Scientist: How does a small protein grip a surface that mixes greasy patches with charged side chains and exposed backbone? That is the problem posed by this site on a DUF6879 domain-containing protein from Pseudonocardiaceae.

The target sequence is MLLDPVQFRRHLTGFDRSAWRFETQPTYTMPNEQESLAGFLAGRPKPEGHNSGWHTTVRALVADGKSIGRVMTVREPLTDYQRYQLAWGIPGNVAAGEDIRILDLTDLDLDLPPQDFWLFDESVVVDLNFRQDGTLVNIERRQDPDLARYLEWRDVALAHAVPVGEWRPRL

Our starting minibinder is MRRLTPDDRAFLREIRRFFKRYARENGIPEDDVVENYDATKASLLDNSPELAPKFDEELFEAGLMYLALGDMGSDDDDDDDQ

Modelled complex:
């Protein structure tokens, strides 16, 4: 089932216990981030309100006793977008209470899919489909997922990932 | 979602600025703009002389989807109150 923005937002804020995201793309090409990304690349200082809407959402979820987190896969050398995420986005997201971990695949071959997805309450699977240029195609809630396979992918990713604050680029 | 032309990207930049103003004026978080789809659309059509003539439902929904993804950079140079 393809989701519209309202339906997706309801999953993202309406889960009962846990939300977990698998991030696989080297670059996400978000039209609304292009000015921010250009500012980062030009050496401008981080704006005070960067990601403040997301931080409000995360703080509310955590205050409600819920967990939200993700594993971000990387292969060195990092892309400009990944450097932007690590410098401007991730520190504030972690401070708001998001559990962000790095899975460094530079010299590691795990049997993990190139598929971005959310798992809500270890039971609802929402796939995020991107083009190779990082633009979004659609967001799809799986009607009858192989849930055991998605949970195994999460468990493998978590077994090899490290908290982002403990991860250091090799180069 | 369709592949974006330069005009589509320009529209999405303006729609993002509109979403920030709308959220501020209504005292809601920016991320909650998604949940007020009909009210946000009506406000755009009634109150934005720059966007209303160019309104494209697919681009408006795309703008909301990018907002709903939840961890996007929210800042731009046109923000009145920092």
């Amino acid at each position: 089932m393809l989701l519209d923005p309202v339906q997706f937002r309801r999953h993202l804020t309406g889960f009962d216990r846990s939300a977990w995201r698998f991030e696989t793309q080297p670059t996400y090409t978000m039209p609304n981030e292009q000015e921010s990304l250009a500012g980062f690349l030009a050496g401008r200082p981080k704006p005070e309100g960067h990601n403040s809407g997301w931080h409000t959402t995360v703080r509310a979820l955590v205050a409600d006793g819920k967990s939200i987190g993700r594993v971000m896969t990387v292969r060195e050398p990092l892309t400009d977008y990944q450097r932007y995420q690590l410098a401007w986005g991730i520190p504030g997201n972690v401070a708001a209470g998001e559990d962000i971990r790095i899975l460094d695949l530079t010299d590691l071959d795990l049997d993990l899919p190139p598929q971005d997805f959310w798992l809500f309450d270890e039971s609802v699977v929402v796939d995020l489909n991107f083009r190779q240029d990082g633009t979004l195609v659609n967001i799809e809630r799986r009607q009858d997922p192989d849930l055991a396979r998605y949970l195994e992918w999460r468990d493998v990713a978590l077994a090899h990932a490290v908290p982002v604050g403990e991860w250091r680029p090799r180069l | 979602m369709r592949r974006l032309t330069p005009d589509d990207r320009a529209f999405l930049r303006e729609i993002r600025r509109f979403f920030k103003r709308y959220a501020r004026e209504n005292g809601i978080p920016e991320d909650d703009v998604v949940e007020n789809y009909d009210a946000t659309k009506a406000s755009l059509l009634d109150n934005s002389p720059e966007l209303a003539p160019k309104f494209d439902e697919e681009l408006f929904e795309a703008g909301l989807m990018y907002l709903a993804l939840g961890d996007m950079g929210s800042d731009d140079d046109d923000d009145d109150d920092q």

Colleague: Every structure and change in binding here is computed, not measured. Initially, the binder's fourth helix lies against the target's Pro5, Phe8, Met30 and Pro31. Its N-terminus pairs with the target's Val137, and the loop after that helix reaches the target's Asn51 and Arg70.

Scientist: The first round puts tyrosine in place of Arg3 and glutamate in place of Ser74, both in binder loops. Is that a downgrade?

Colleague: Yes, a large predicted downgrade. Arg3 had a salt bridge to the target's Asp133, and Ser74 a hydrogen bond to its Asn51 backbone. The variant has no reliable pose to show which change matters.

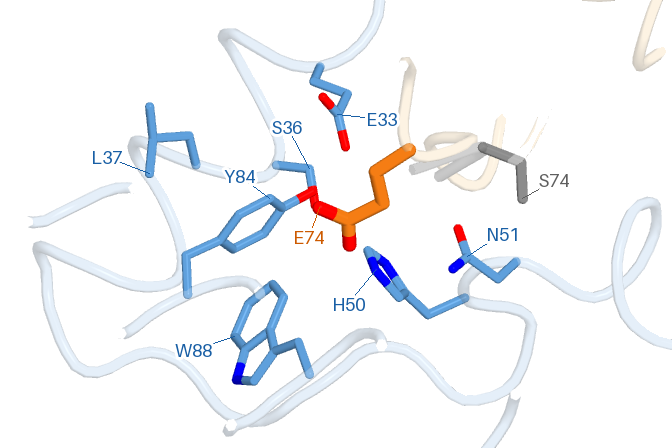
Glutamate in place of Ser74, overlaid on the earlier pose near target Glu33, His50 and Asn51, with the old side chain gray, the new orange and target residues blue. Dashes in these pictures mark polar contacts in a single prediction; the text goes by what most predictions agree on, which may be fewer bonds.

Scientist: Should I order tyrosine in place of Leu64 with glutamate in place of Asp71?

Colleague: Predicted binding drops sharply, so we keep the parent sequence, our best so far. Leu64 rests on the target's Pro5, and Asp71 pairs with its Arg70. Either larger replacement might fit poorly, but the model cannot place this variant confidently.

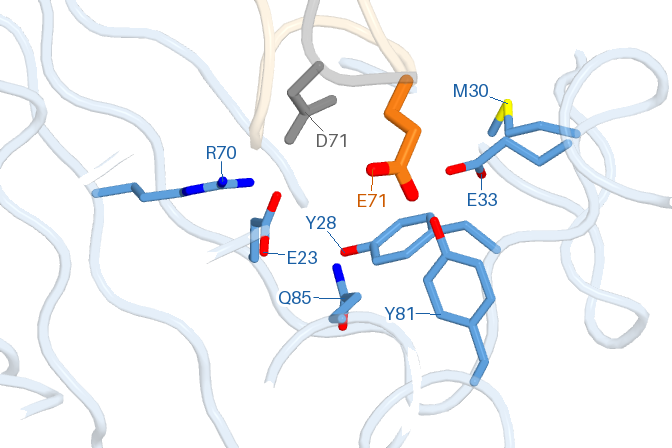
Glutamate in place of Asp71, overlaid on the earlier pose near target Glu23 and Arg70.

Scientist: Would phenylalanine in place of Tyr66, with glycine in place of Asp75, bind better or worse?

Colleague: Better, by prediction, and both mutations carry forward. The fourth-helix ring still covers the target's Met30, Pro31 and Leu136, a nonpolar patch that seems not to need the hydroxyl. Asp75 only grazed the target, and glycine makes no lasting contact. Neither change clearly explains the gain.

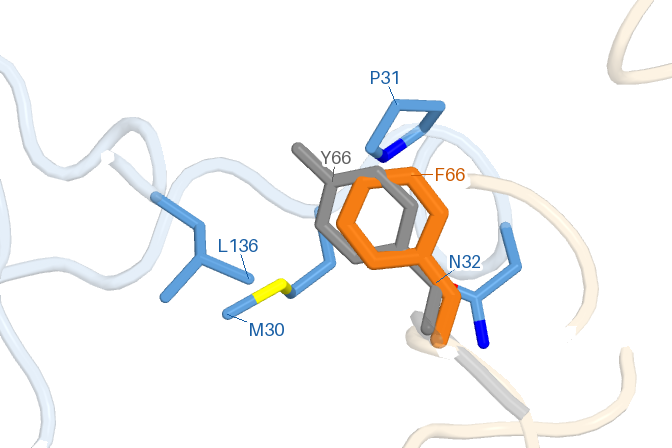
Phenylalanine in place of Tyr66, beside target Met30, Pro31 and Leu136.

Scientist: True or false: phenylalanine in place of Asp31, with histidine in place of Ser74, weakens binding.

Colleague: False; predicted binding is about level, and the parent stays. In the second helix, Phe31 trades a salt bridge with the target's Arg9 for packing against Arg9 and Trp54, perhaps an even exchange. Position 74 only skims the target either way.

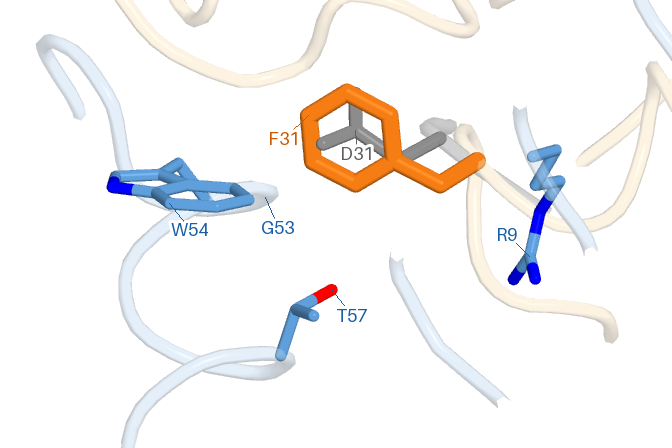
Phenylalanine in place of Asp31, near target Arg9 and Trp54.

Scientist: Evaluate phenylalanine in place of Asp31 with valine in place of Gly70.

Colleague: Equivalent in the predictions, so neither is kept. Phe31 lies against the target's Arg9 and Thr57, and Val70 in the loop adds packing on its Trp54. The binder's Ala68 and Met72 lose nonpolar contacts, which may offset that.

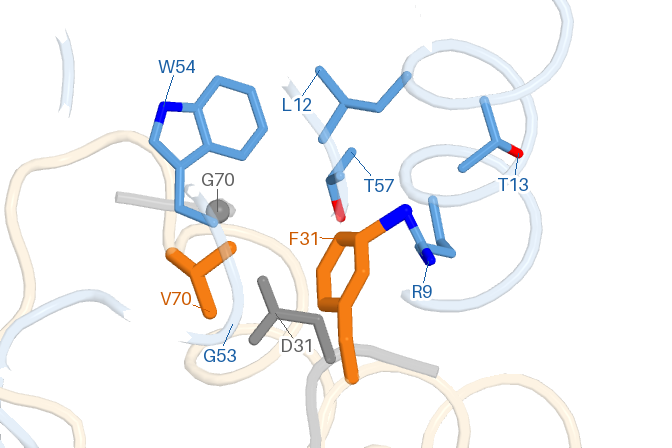
Phenylalanine in place of Asp31 and valine in place of Gly70, near target Arg9, Trp54 and Thr57.

Scientist: Is tyrosine in place of Arg3, with leucine in place of Ala68, a downgrade?

Colleague: No, a predicted upgrade, and the new parent. Tyr3 gives up the salt bridge but keeps packing on the target's Arg131, without the like-charge repulsion. Leu68 extends from the fourth helix to the target's Pro5 and Arg9, where alanine touched Pro5 and Phe8. Either could help. Tyr3 is evidently tolerable, which casts suspicion on Glu74 in the first round.

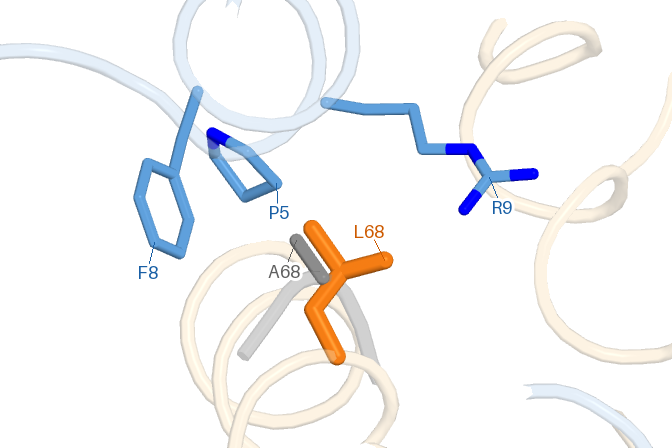
Leucine in place of Ala68, beside target Pro5, Phe8 and Arg9.

Scientist: I'm considering arginine in place of Met1 and isoleucine in place of Leu4. Better or worse?

Colleague: Much worse in the model. Ile4 still touches the target's Pro31, but Arg1 loses methionine's packing on Leu136 and its backbone hydrogen bonds to Arg131 and Val137. Tyr3 also leaves the target's Arg131, suggesting that the N-terminal anchor loosens.

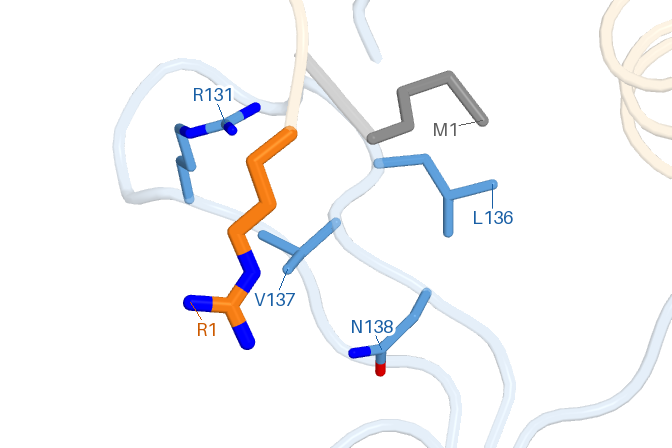
Arginine in place of Met1, near target Arg131, Leu136 and Val137.

Scientist: How would tyrosine in place of Arg2 and asparagine in place of Asp76 compare with the parent?

Colleague: Predicted binding is far weaker. Tyr2 gains packing on the target's Leu136, and Asn76 in the tail now hydrogen-bonds to its Asn32. But Met1 loses Leu136 and Arg131, and Tyr3 loses Arg131. The new ring may displace a more useful arrangement.

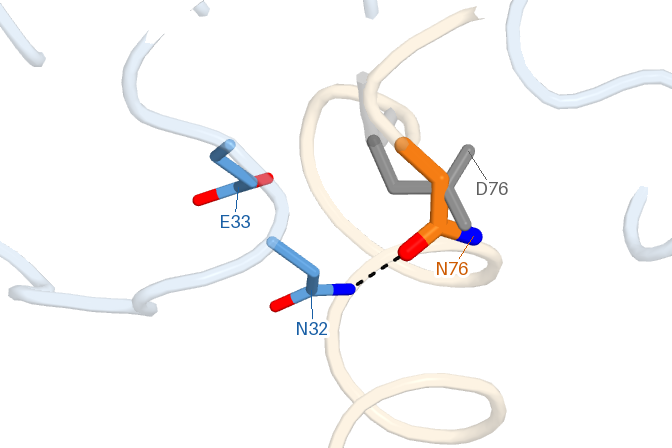
Asparagine in place of Asp76, near target Asn32 and Glu33.

Scientist: True or false: tyrosine in place of Phe66, with serine in place of Asp77, costs affinity.

Colleague: False; it is expected to bind just as well, and the parent stands. Tyr66 keeps its packing and adds a hydrogen bond to the target's Leu136 backbone. Ser77 loses the tail's bonds to the target backbone around Asn32 to Ser36. These may cancel, or both may matter little.

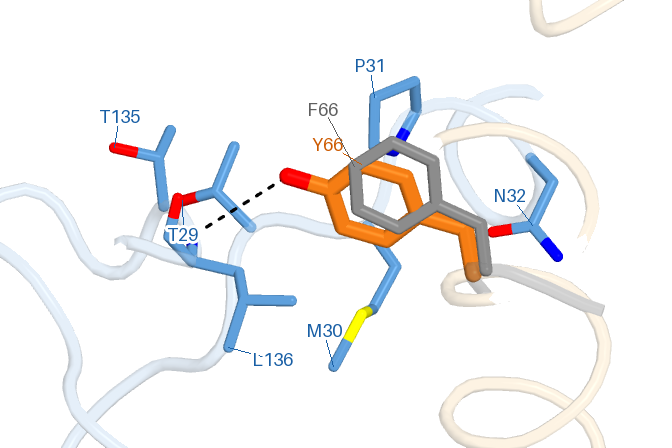
Tyrosine in place of Phe66, near target Met30, Pro31 and Leu136.

Scientist: Evaluate aspartate in place of Glu35 and arginine in place of Gly73.

Colleague: A better predicted binder, which becomes the parent. In the second helix, Asp35 forms a salt bridge with the target's Arg9, as Asp31 loses its own. Arg73 lays its long side chain on the target's Trp54, while its backbone keeps Asn51 and swaps Asn93 for Asn32. Both changes make chemical sense, but the pose also shifts, so credit is uncertain.

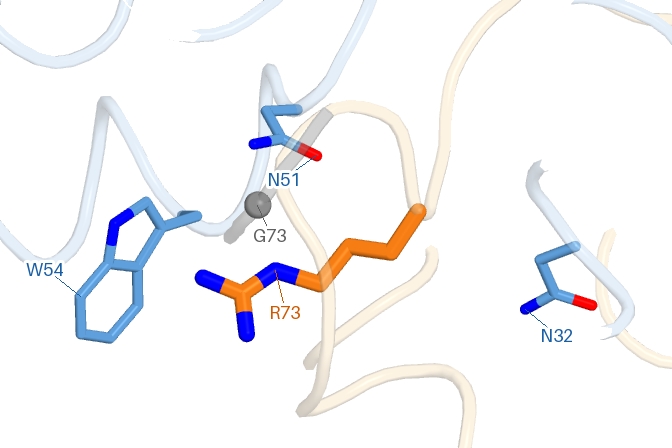
Arginine in place of Gly73, near target Asn32, Asn51 and Trp54, with the old binder overlaid on the new pose.

Scientist: Is proline in place of Asp31, with leucine in place of Asp76, a downgrade?

Colleague: Yes, a predicted downgrade. Proline loses aspartate's packing on the target's Gly53 and its hydrogen bond to the Trp54 backbone. Leu76 finds the target's Lys46, but the binder shifts, and that contact apparently does not compensate.

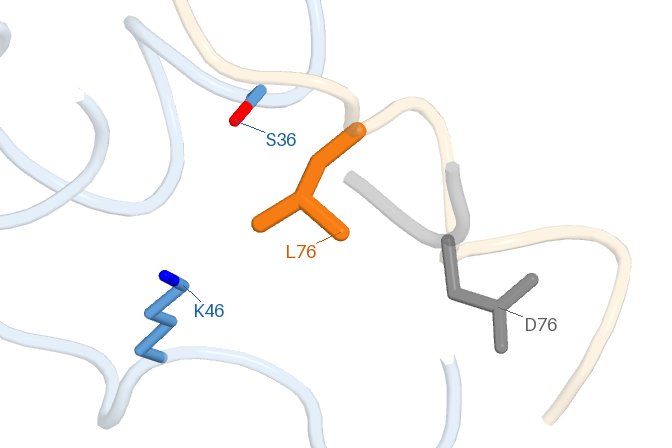
Leucine in place of Asp76, near target Ser36 and Lys46, with the old binder overlaid on the new pose.

Scientist: Would glycine in place of Ser74 and glutamate in place of Asp78 be worth ordering?

Colleague: No; modelled binding drops. Gly74 loses the backbone pairing with the target's Asn51, possibly because the loop becomes floppier. Glu78 brings a previously unengaged position near the target's Glu35, where like charges may repel.

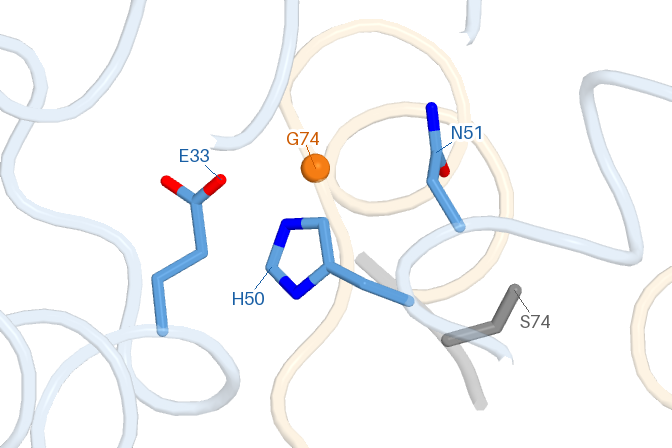
Glycine in place of Ser74, near target His50 and Asn51, with the old binder overlaid on the new pose.

Scientist: Would glutamate in place of Leu64, with threonine in place of Ser74, bind better or worse?

Colleague: Far worse, by prediction, with no dependable pose. A charge may suit the target's nonpolar Pro5 poorly, and branched threonine may disturb the loop's pairing with its Asn51.

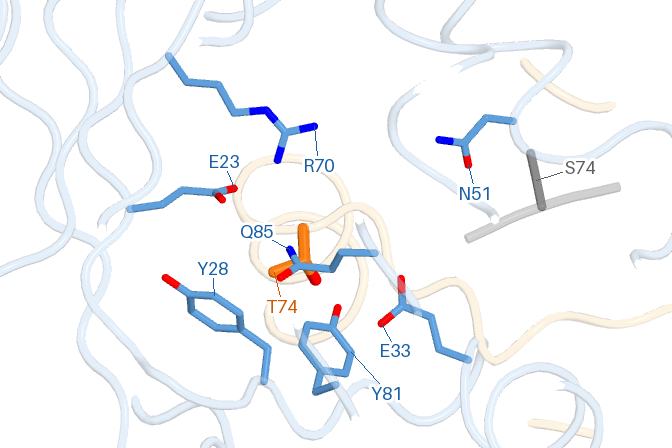
Threonine in place of Ser74, overlaid on the earlier pose near target Glu33 and Asn51.

Scientist: True or false: phenylalanine in place of Leu64, with proline in place of Ser74, binds less well.

Colleague: True; predicted binding falls steeply, again without a convincing pose. Proline has no backbone NH to offer the target, and phenylalanine may crowd its Pro5. Every Leu64 replacement so far fares badly, though always alongside another mutation.

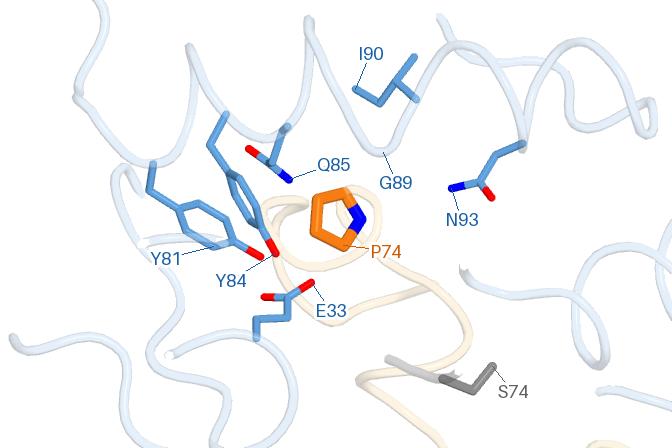
Proline in place of Ser74, overlaid on the earlier pose near target Glu33, Tyr84 and Gln85.

Scientist: Evaluate phenylalanine in place of Tyr3 and asparagine in place of Asp71.

Colleague: Equivalent in predicted binding, so the parent remains. Phe3 keeps the target's Arg131 but loses the hydrogen bond to Asp133. Asn71 gives up the Arg70 salt bridge and several hydrogen bonds, while escaping the target's acidic Glu23. The pose shifts and the binder's Met72 finds the target's Phe8 and Leu12, which may compensate.

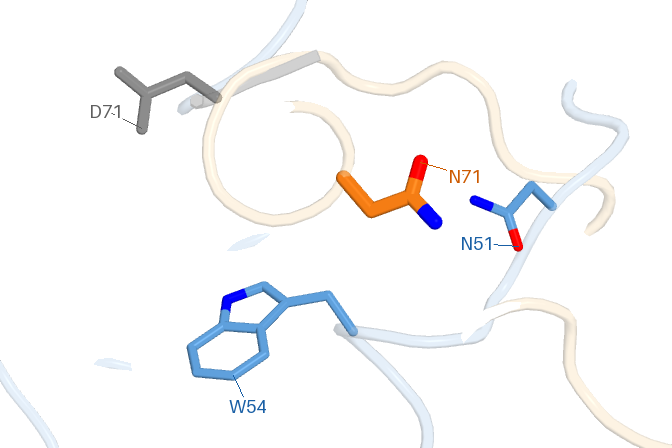
Asparagine in place of Asp71, near target Asn51 and Trp54, with the old binder overlaid on the new pose.

Scientist: Is asparagine in place of Tyr3, with tryptophan in place of Asp31, a downgrade?

Colleague: Yes, in the predictions. Asn3 hydrogen-bonds to the target's Arg131 but lacks the ring's packing. Trp31 spreads over the target's Arg9, Leu12, Thr13, Gly53 and Trp54, yet the binder shifts and loses hydrogen bonds to Asn32. Local gains may be paid for elsewhere.

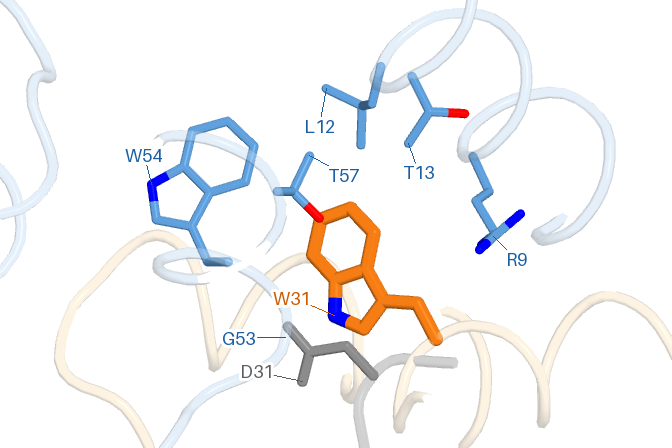
Tryptophan in place of Asp31, near target Arg9, Leu12 and Trp54.

Scientist: What about ordering asparagine in place of Asp31 with histidine in place of Asp71?

Colleague: Expected binding is worse. Asn31 exchanges the target's Gly53 and Trp54 for a backbone bond to Arg9. His71 keeps Asn51 and touches Trp54 but loses Arg70, while Met72 leaves the target's Tyr84 and Trp88. Asn71 loses the salt bridge too without a net cost, so that alone seems an insufficient explanation.

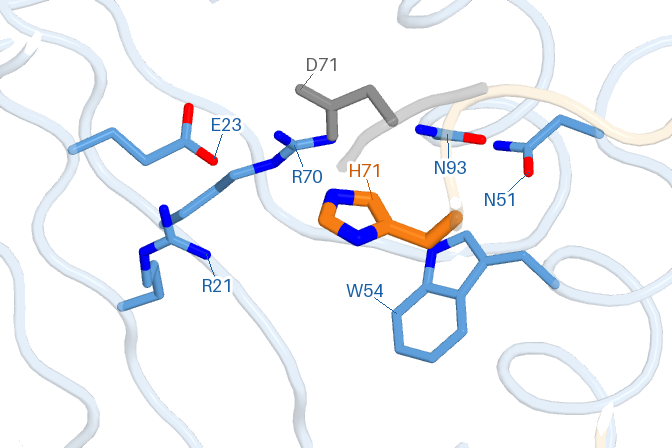
Histidine in place of Asp71, near target Asn51, Trp54 and Arg70, with the old binder overlaid on the new pose.

Scientist: Which design comes out best overall?

Colleague: The one carrying Tyr3, Asp35, Phe66, Leu68, Arg73 and Gly75. It is predicted to bind far better than the start, with a confidently modelled interface.

Its sequence is MRYLTPDDRAFLREIRRFFKRYARENGIPEDDVVDNYDATKASLLDNSPELAPKFDEELFEAGLMFLLLGDMRSGDDDDDDQ

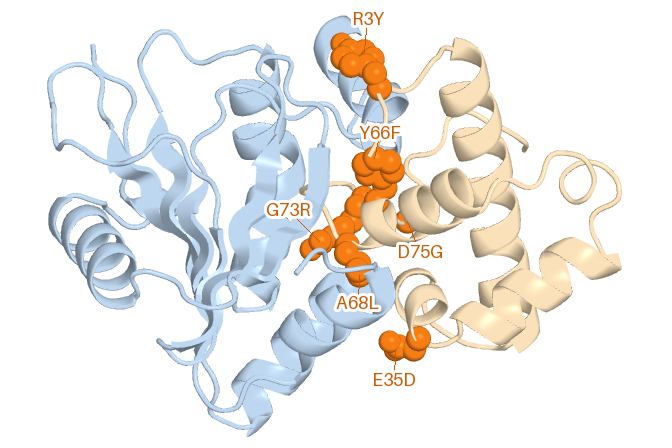
The final complex, with the target pale blue, the binder pale orange and side chains that differ from the start as orange spheres.

Scientist: What does this target want from a binder?

Colleague: The predictions favor a nonpolar face built from the binder's Leu64, Met65, Phe66, Leu68 and Leu69, covering the target's Pro5, Phe8, Met30 and Pro31. Tyrosine also seems acceptable at 66. They favor Met1 paired along the target's Val137, an aromatic ring at binder position 3 against Arg131, and acidic side chains at 32 and 35 facing Arg9.

In the binder's loop, they favor Met72 against the target's Tyr84 and Trp88, Arg73 on Trp54, and Ser74 pairing with Asn51. Aspartate or asparagine appears to suit position 71.

They discourage disturbing the binder's first two residues, replacing Leu64, or putting glutamate, glycine, threonine or proline at 74, and extra bulk at 31 brings no predicted gain. Because the mutations come in pairs, each preference for a single position remains an inference.